Tuning a two-helix minibinder against ribosomal protein S27A

The target was 40S ribosomal protein S27A from Pentapetalae, a group of flowering plants, and the sequence used may represent just one domain of it.

Target sequence: MHKYDEALQEGMCCVVNGIFVKTSSGKTIALEVKCSDTIGNVKAMIQNKEGISPDEQVVIFNKMVPEDIDTLTYFYIKNESTLTLITKSKGDANICPDL

Starting binder, 76 residues: SQKEEDMIYFLKLVIKAIKMIIQNIILIIETLKEAKKEGELSEEHREEIKMNIEMIAHPINEIIFLIKFYIKENQQ

This is the structural model for those sequences.
């Protein structure tokens, strides 16, 4: 981790330990997270709880679609923030040729 | 060199913060255009704009912190 990343992490006093993910079905999932977690980490946690492949997950916060490498802190995702999860259907994601 | 790599990394972080600011300014503009089309600024519009303003403030604080840290690291 670069020294600028370490300085930001230490200096910005991030306080996040839990978030919610609301699915398209209306189900709400609670996740235990930390400030250094990425959106990719969140997608892996969702996979562990719901069995949805990260490749099929679209996470939305504040009308933005974060990339997997983006941290929660970068999007100002605070403690108990709610993210929206949309799952790709095969009809909508018709770019997967191995099917 | 290490100094050049550190400077490039610093610039990448600042640019990333600026992108977040711009993205949220665009979202505010889109919300205002929607409100004009509807003829009113709803409570939902106001809450969205409030969130976008917070999402602008955060990266500004990060940029200020990064600049101060960069100057301190390069002080002679």
């Amino acid at each position: 981790m670069h020294k600028y990343d370490e300085a930001l992490q230490e200096g910005m006093c991030c306080v996040v330990n839990g978030i919610f993910v609301k699915t398209s079905s209306g189900k709400t999932i609670a996740l235990e997270v930390k400030c250094s977690d990425t959106i990719g980490n969140v997608k892996a946690m969702i996979q562990n709880k719901e069995g949805i492949s990260p490749d099929e997950q679209v996470v939305i916060f504040n009308k933005m679609v974060p990339e997997d490498i983006d941290t929660l802190t970068y999007f100002y995702i605070k403690n108990e923030s709610t993210l929206t999860l949309i799952t790709k259907s095969k009809g909508d994601a018709n770019i997967c040729p191995d099917l | 060199s290490q100094k050049e790599e550190d400077m490039i990394y610093f610039l990448k972080l600042v640019i990333k913060a600026i992108k977040m600011i711009i993205q949220n300014i665009i979202l505010i503009i889109e919300t205002l255009k929607e409100a004009k089309k509807e003829g009113e600024l709803s409570e939902e519009h106001r809450e969205e704009i409030k969130m976008n303003i917070e999402m602008i403030a955060h990266p500004i604080n990060e940029i200020i912190f990064l600049i101060k840290f960069y100057i301190k690291e390069n002080q002679q």

The site on the target included a helical stretch bearing K3, Y4, D5, A7, L8 and G11, flanked by H2 and M12. It continued across a helical turn of T73, Y74 and F75 to loop residues including F61, N62, K63, M64, E67, D70, Y76 and K78. The binder laid two helices across this surface.

All structures here were computed, and so was every verdict on whether binding rose, fell or held steady; nothing was measured. Each variant was compared with the parent sequence, meaning the best design up to that point.

The first variant changed the binder's D to E at position 6 and A to V at position 17. D6 had hydrogen-bonded to target H2 and formed a salt bridge with K3, while A17 only grazed target Y74. Predicted affinity fell. No reliable bound structure emerged, so the cost could not be traced to either enlarged side chain.

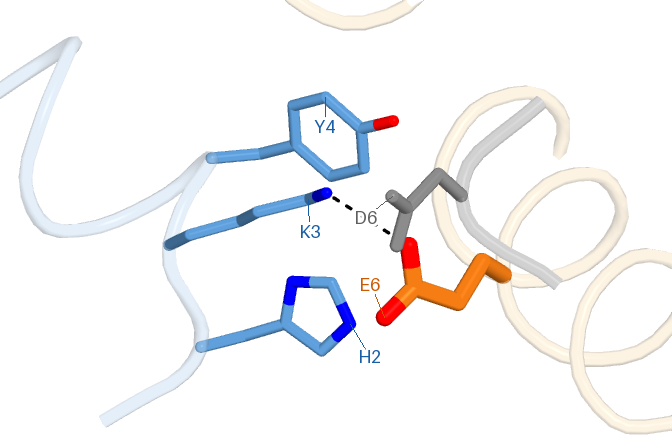
D to E at binder position 6 near target H2, K3 and Y4, with the old side chain gray, the new one orange and target residues blue. Here and below, any dashes link polar atoms that lie close in one sampled model; some don't hold up in repeat predictions, and the text doesn't count them.

Next came M to N at position 51 and E to A at position 62, replacing residues that rested against target N62 and L8, respectively. The pair was predicted to be tolerated, and the parent sequence stayed. N51 made no lasting contact and A62 only brushed target L8 and M12, suggesting that neither original side chain was essential.

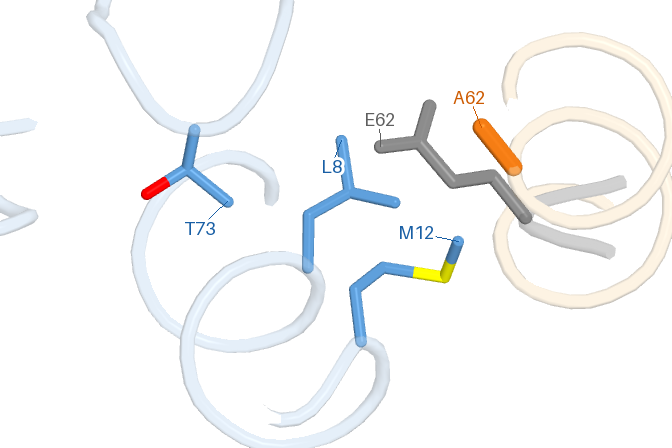
E to A at binder position 62, with target L8, M12 and T73.

Another variant combined Q to S at position 23 with M to W at position 55. Q23 had lain against target M64, and M55 against target F75 and Y76. It was predicted to bind worse, and its placement was uncertain. A rigid indole may have fitted poorly where flexible methionine had been.

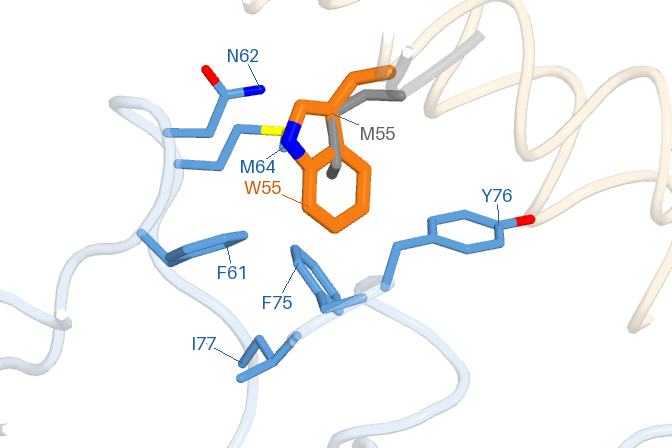
M to W at binder position 55, with target F61, N62, M64, F75 and Y76.

Y to T at position 9 was paired with L to Q at position 27. Y9 had covered target H2, Y4 and D5, hydrogen-bonding to D5, and L27 had touched target K63. Predicted affinity was lower, with no dependable model of the complex. Threonine probably could not span the surface that the tyrosine had covered.

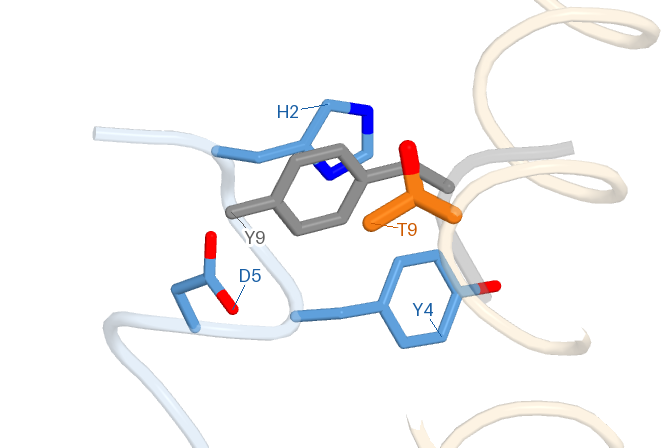
Y to T at binder position 9, with target H2, Y4 and D5.

M to K at position 20 arrived with Q to R at position 23. Both old residues had contacted target M64, and M20 also reached Y74 and F75. These mutations were expected to reduce affinity. The binding geometry was unresolved, but placing positive charges against a hydrophobic patch was a plausible cost.

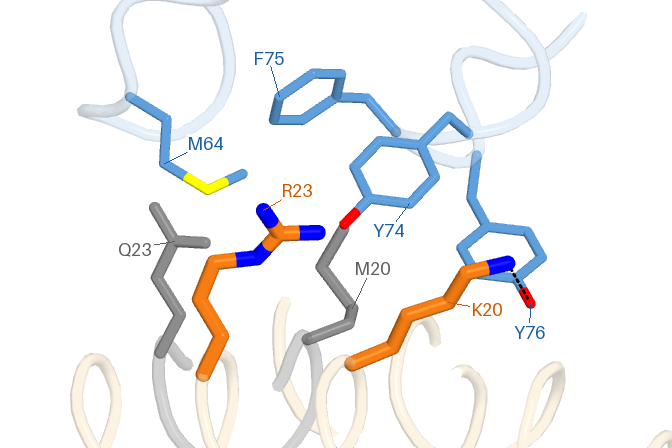
M to K at binder position 20 and Q to R at position 23, with target M64, Y74, F75 and Y76.

The next variant carried Q to A at position 23, beside target M64, and F to L at position 69, where the ring had met target Y4 and A7. Predicted affinity was essentially unchanged, and the parent sequence was retained. A23 hardly reached M64, while L69 still leaned on Y4. Binder E73 gained a hydrogen bond to Y4, perhaps offsetting the reduced packing.

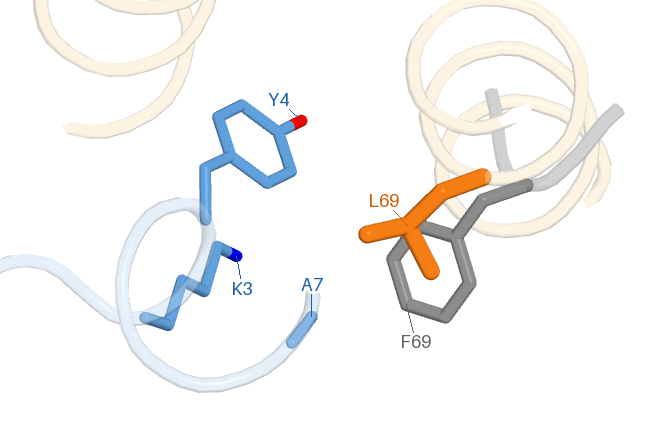
F to L at binder position 69, with target K3, Y4 and A7.

F to H at position 10 was tested with M to F at position 55. F10 had sat against target Y4, and M55 against target F75 and Y76. The combination was predicted to be damaging and gave no trustworthy complex. A more polar partner for Y4 or a stiff ring at position 55 could each have been responsible.

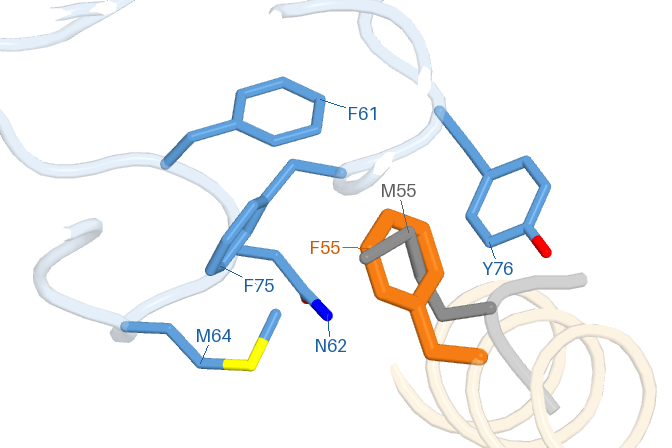
M to F at binder position 55, with target F61, N62, M64, F75 and Y76.

F to Y at position 10 then accompanied F to L at position 69, altering residues that both touched target Y4. Predicted affinity fell, and the binder could not be placed with confidence. Since L69 had been tolerated alongside A23, suspicion fell on the added hydroxyl at position 10, or on disturbing both neighbours of Y4 at once.

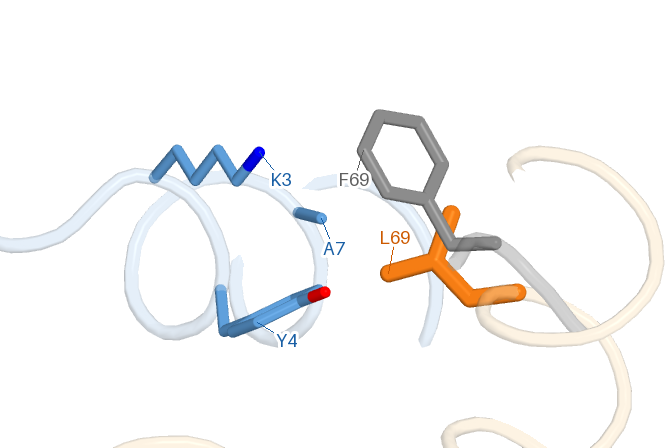
F to L at binder position 69, with target K3, Y4 and A7.

L to S at position 13 was joined by M to R at position 55. L13 had contacted target Y4, and M55 target F75 and Y76. Predicted affinity held about level, so the parent sequence remained. S13 had no steady partner, but R55 lay along target F61, N62 and Y76 and hydrogen-bonded to N62. Position 55 seemed to accept a long, flexible chain more readily than a ring.

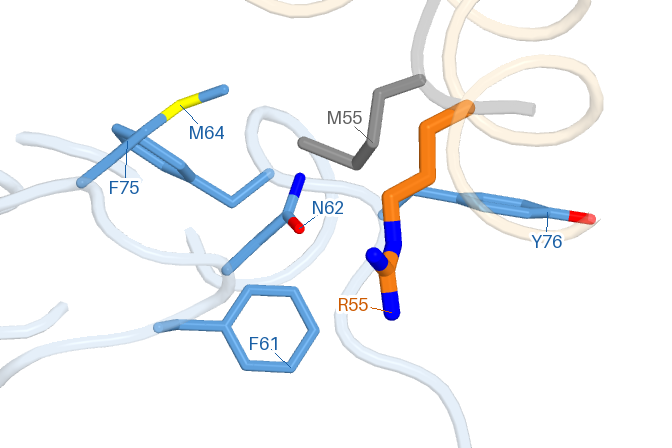
M to R at binder position 55, with target F61, N62, M64, F75 and Y76.

The following variant made E to Y at position 48 and F to L at position 65. E48 had formed a salt bridge with target K63, and F65 had covered target A7, L8, G11 and M12. Predicted affinity rose sharply, and this became the parent sequence.

Y48 packed against target N62 and K63 and hydrogen-bonded to N62. L65 kept A7, L8 and G11, while binder H58 and N61 picked up target M12. The smaller leucine may have let the helices sit more snugly together, although either mutation could have driven the gain.

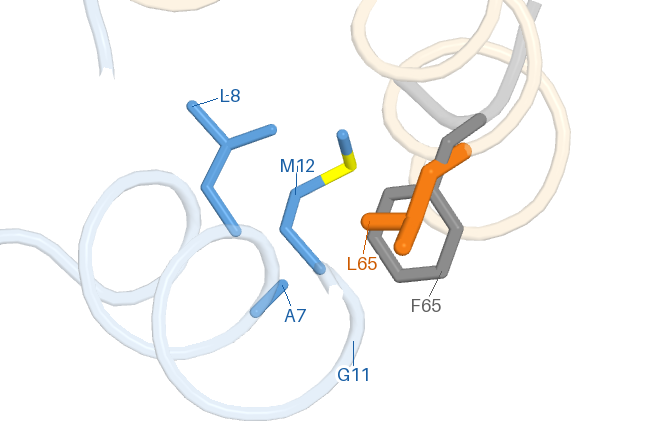
F to L at binder position 65, with target A7, L8, G11 and M12.

On this background came M to Y at position 51, which had just skimmed target N62, and L to T at position 65, which faced target A7, L8 and G11. The variant was predicted to bind worse. Y51 reached N62, but T65 retained only L8, and binder H58 and N61 lost M12. Threonine was probably too short and polar for this patch.

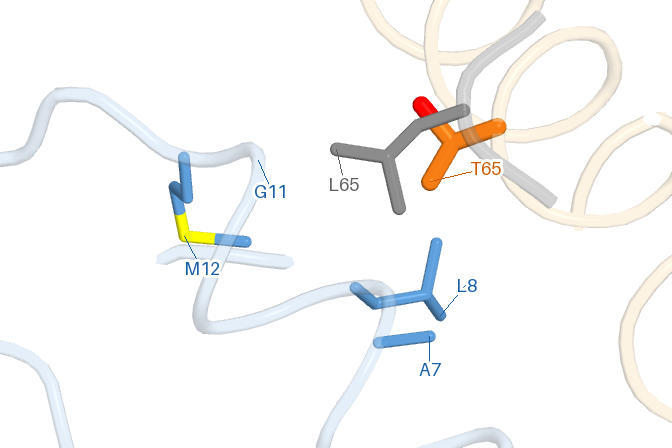
L to T at binder position 65, with target A7, L8, G11 and M12.

Y to S at position 9 was combined with F to Y at position 69. Y9 had engaged target H2, Y4 and D5, and F69 target K3, Y4 and A7. Predicted affinity was far lower, with no credible bound arrangement. Losing the ring at position 9 was again a possible cause, as was the new hydroxyl at position 69.

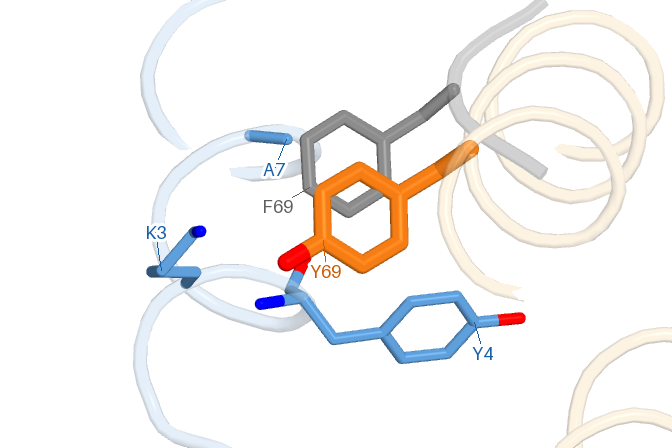
F to Y at binder position 69, with target K3, Y4 and A7.

Next were E to Q at position 62, which lay against target L8 and M12, and F to I at position 69, against target K3, Y4 and A7. They were expected to reduce affinity. Q62 added packing and a hydrogen bond to the backbone of target Y74, but I69 lost K3, and binder Y48 lost its packing on target N62 and K63. Those losses may have outweighed the additions.

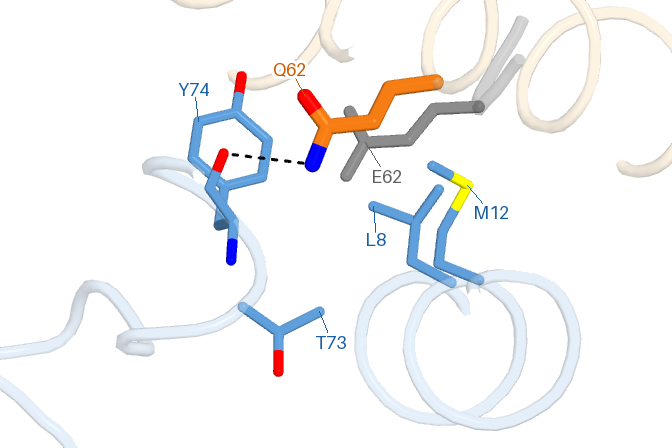
E to Q at binder position 62, with target L8, M12, T73 and Y74.

M to Q at position 51 came with E to M at position 62. M51 had been in marginal contact with target N62, and E62 had rested on target L8 and M12. Predicted affinity was higher, and both mutations entered the parent sequence.

Q51 had no consistent contact, whereas M62 nestled among target L8, M12 and Y74. Replacing a charge with a flexible hydrophobic chain there was a likely benefit, though it was not tested alone. Binder L13 also met target Y74, K16 gained a salt bridge to target E67, and Y48 lost packing, but the same shifts had accompanied Q62 and so hardly explained the gain.

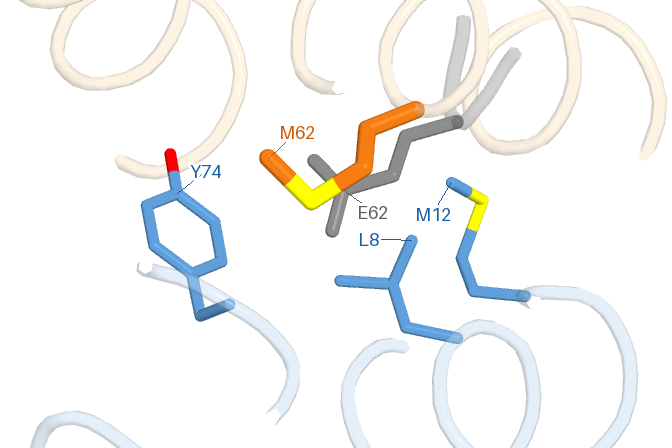
E to M at binder position 62, with target L8, M12 and Y74.

M to Y at position 20 was then paired with Y to F at position 70. M20 had packed against target Y74 and F75, and binder Y70 against target Y4. The pair was predicted to be highly damaging. F70 kept Y4, while Y20 touched target M64 and F75 and hydrogen-bonded to the F75 backbone, but lost Y74. Binder N24 also lost its hydrogen bond to target N62, so the bulkier ring may have unsettled this region.

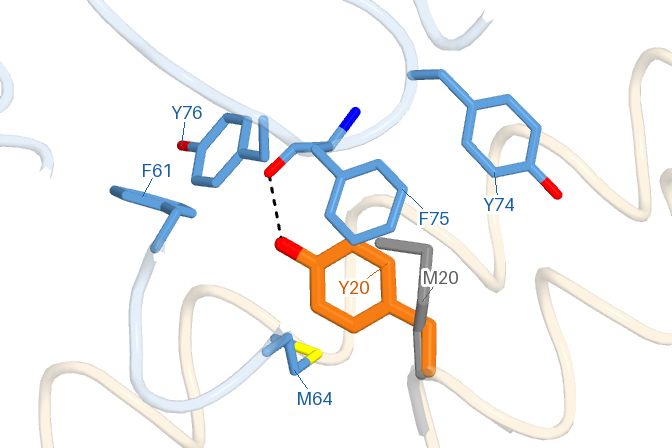
M to Y at binder position 20, with target F61, M64, Y74, F75 and Y76.

Another variant introduced Y to W at position 9 and F to L at position 10. Both old residues had touched target Y4, with Y9 also engaging H2 and D5. Predicted affinity fell. The new side chains kept all the same partners, including the hydrogen bond to D5, so the contacts did not explain the drop.

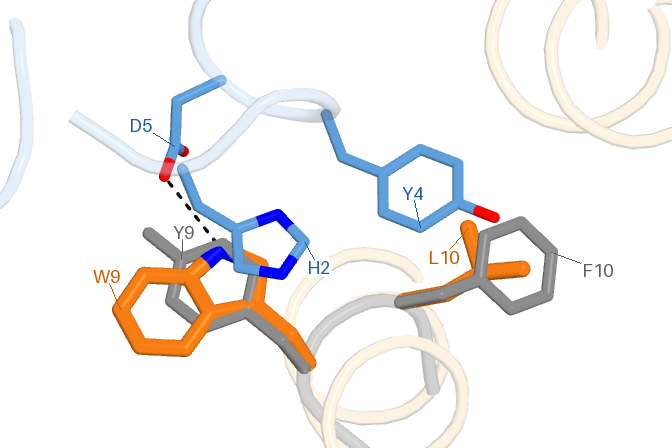
Y to W at binder position 9 and F to L at position 10, with target H2, Y4 and D5.

D to N at position 6 was tried with L to A at position 27. D6 had bonded to target H2 and K3, and L27 had leaned on target K63. The mutations were predicted to be tolerated but were not carried forward. N6 kept the H2 hydrogen bond without the K3 salt bridge, and A27 still touched K63. Neither the charge nor the leucine's bulk appeared essential.

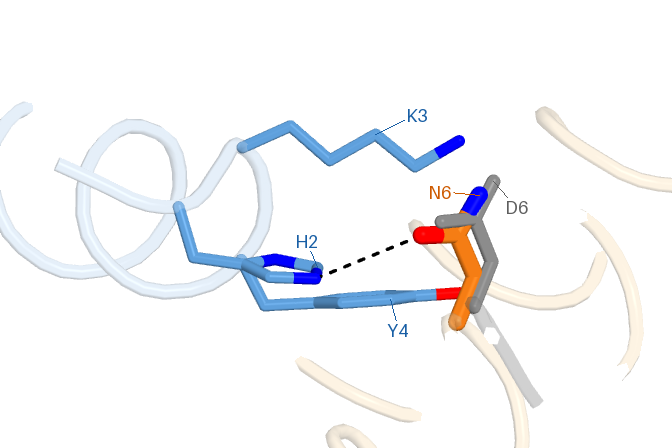
D to N at binder position 6, with target H2, K3 and Y4.

L to Q at position 27, next to target K63, was combined with N to D at position 61, next to target M12. This variant was predicted to bind better and became the parent sequence. D61 stayed on M12, and Q27 hydrogen-bonded to target N62, while binder Y48 and N52 lost their bonds to it. An amide may have suited this polar loop, though D61 could also have contributed. The earlier setback with Q27 had come on a different background and alongside T9.

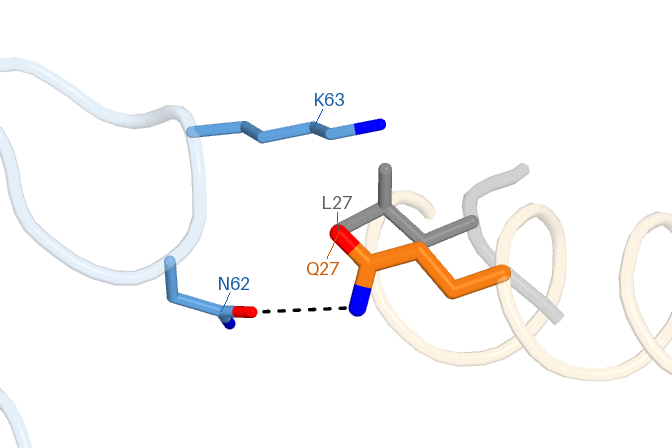
L to Q at binder position 27, with target N62 and K63.

L to A at position 65 was coupled with L to Y at position 66. L65 had covered target A7, L8, G11 and M12, and L66 target Y4 and L8. Predicted affinity fell steeply, and no convincing complex was found. Shrinking one leucine and enlarging its neighbour probably spoiled the fit around L8.

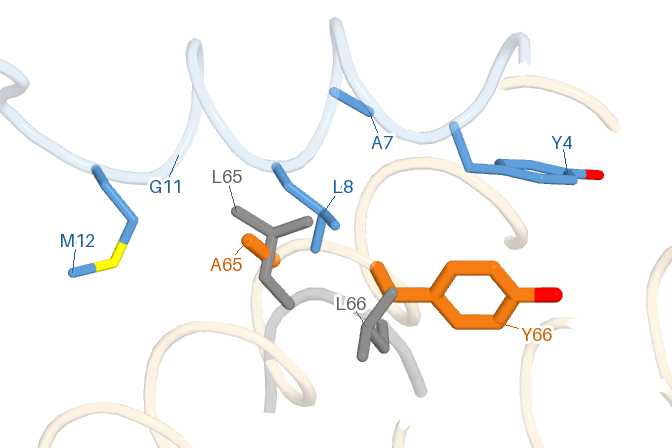
L to A at binder position 65 and L to Y at position 66, with target Y4, A7, L8, G11 and M12.

The best design overall therefore carried Q27, Y48, Q51, D61, M62 and L65. Its predicted affinity was far higher than that of the starting binder, and its interface was modelled with confidence.

Final sequence: SQKEEDMIYFLKLVIKAIKMIIQNIIQIIETLKEAKKEGELSEEHREYIKQNIEMIAHPIDMIILLIKFYIKENQQ

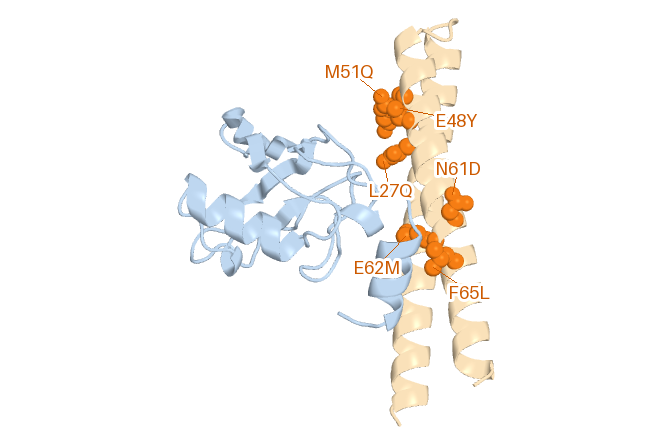
The final complex, with the target pale blue, the binder pale orange and side chains that differ from the start as orange spheres.

The predictions favored flexible or medium-sized hydrophobic side chains at the heart of this site: binder M62, L65 and L66 around target L8, and M20 against target M64, Y74 and F75. Around target Y4, they favored keeping binder Y9, F10, F69 and Y70. Every variant altering position 9 or 10 had lower predicted affinity, while position 69 accepted leucine in one pairing.

Polar residues suited the edges, with binder N24 and Q27 hydrogen-bonding to target N62, H58 to the backbone of target T73 and Y74, and salt bridges running from binder D6 and E73 to target K3, K16 to target E67 and D70, and E54 to target K78. Y48 and Q51 ended without steady target contacts, leaving their value unclear.

Because mutations came in pairs, each warning remained an inference. The predictions argued against rings at binder position 55, a charge or ring at position 20, very small or polar residues at position 65, tyrosine at position 66, and added hydroxyls at positions 10 and 69.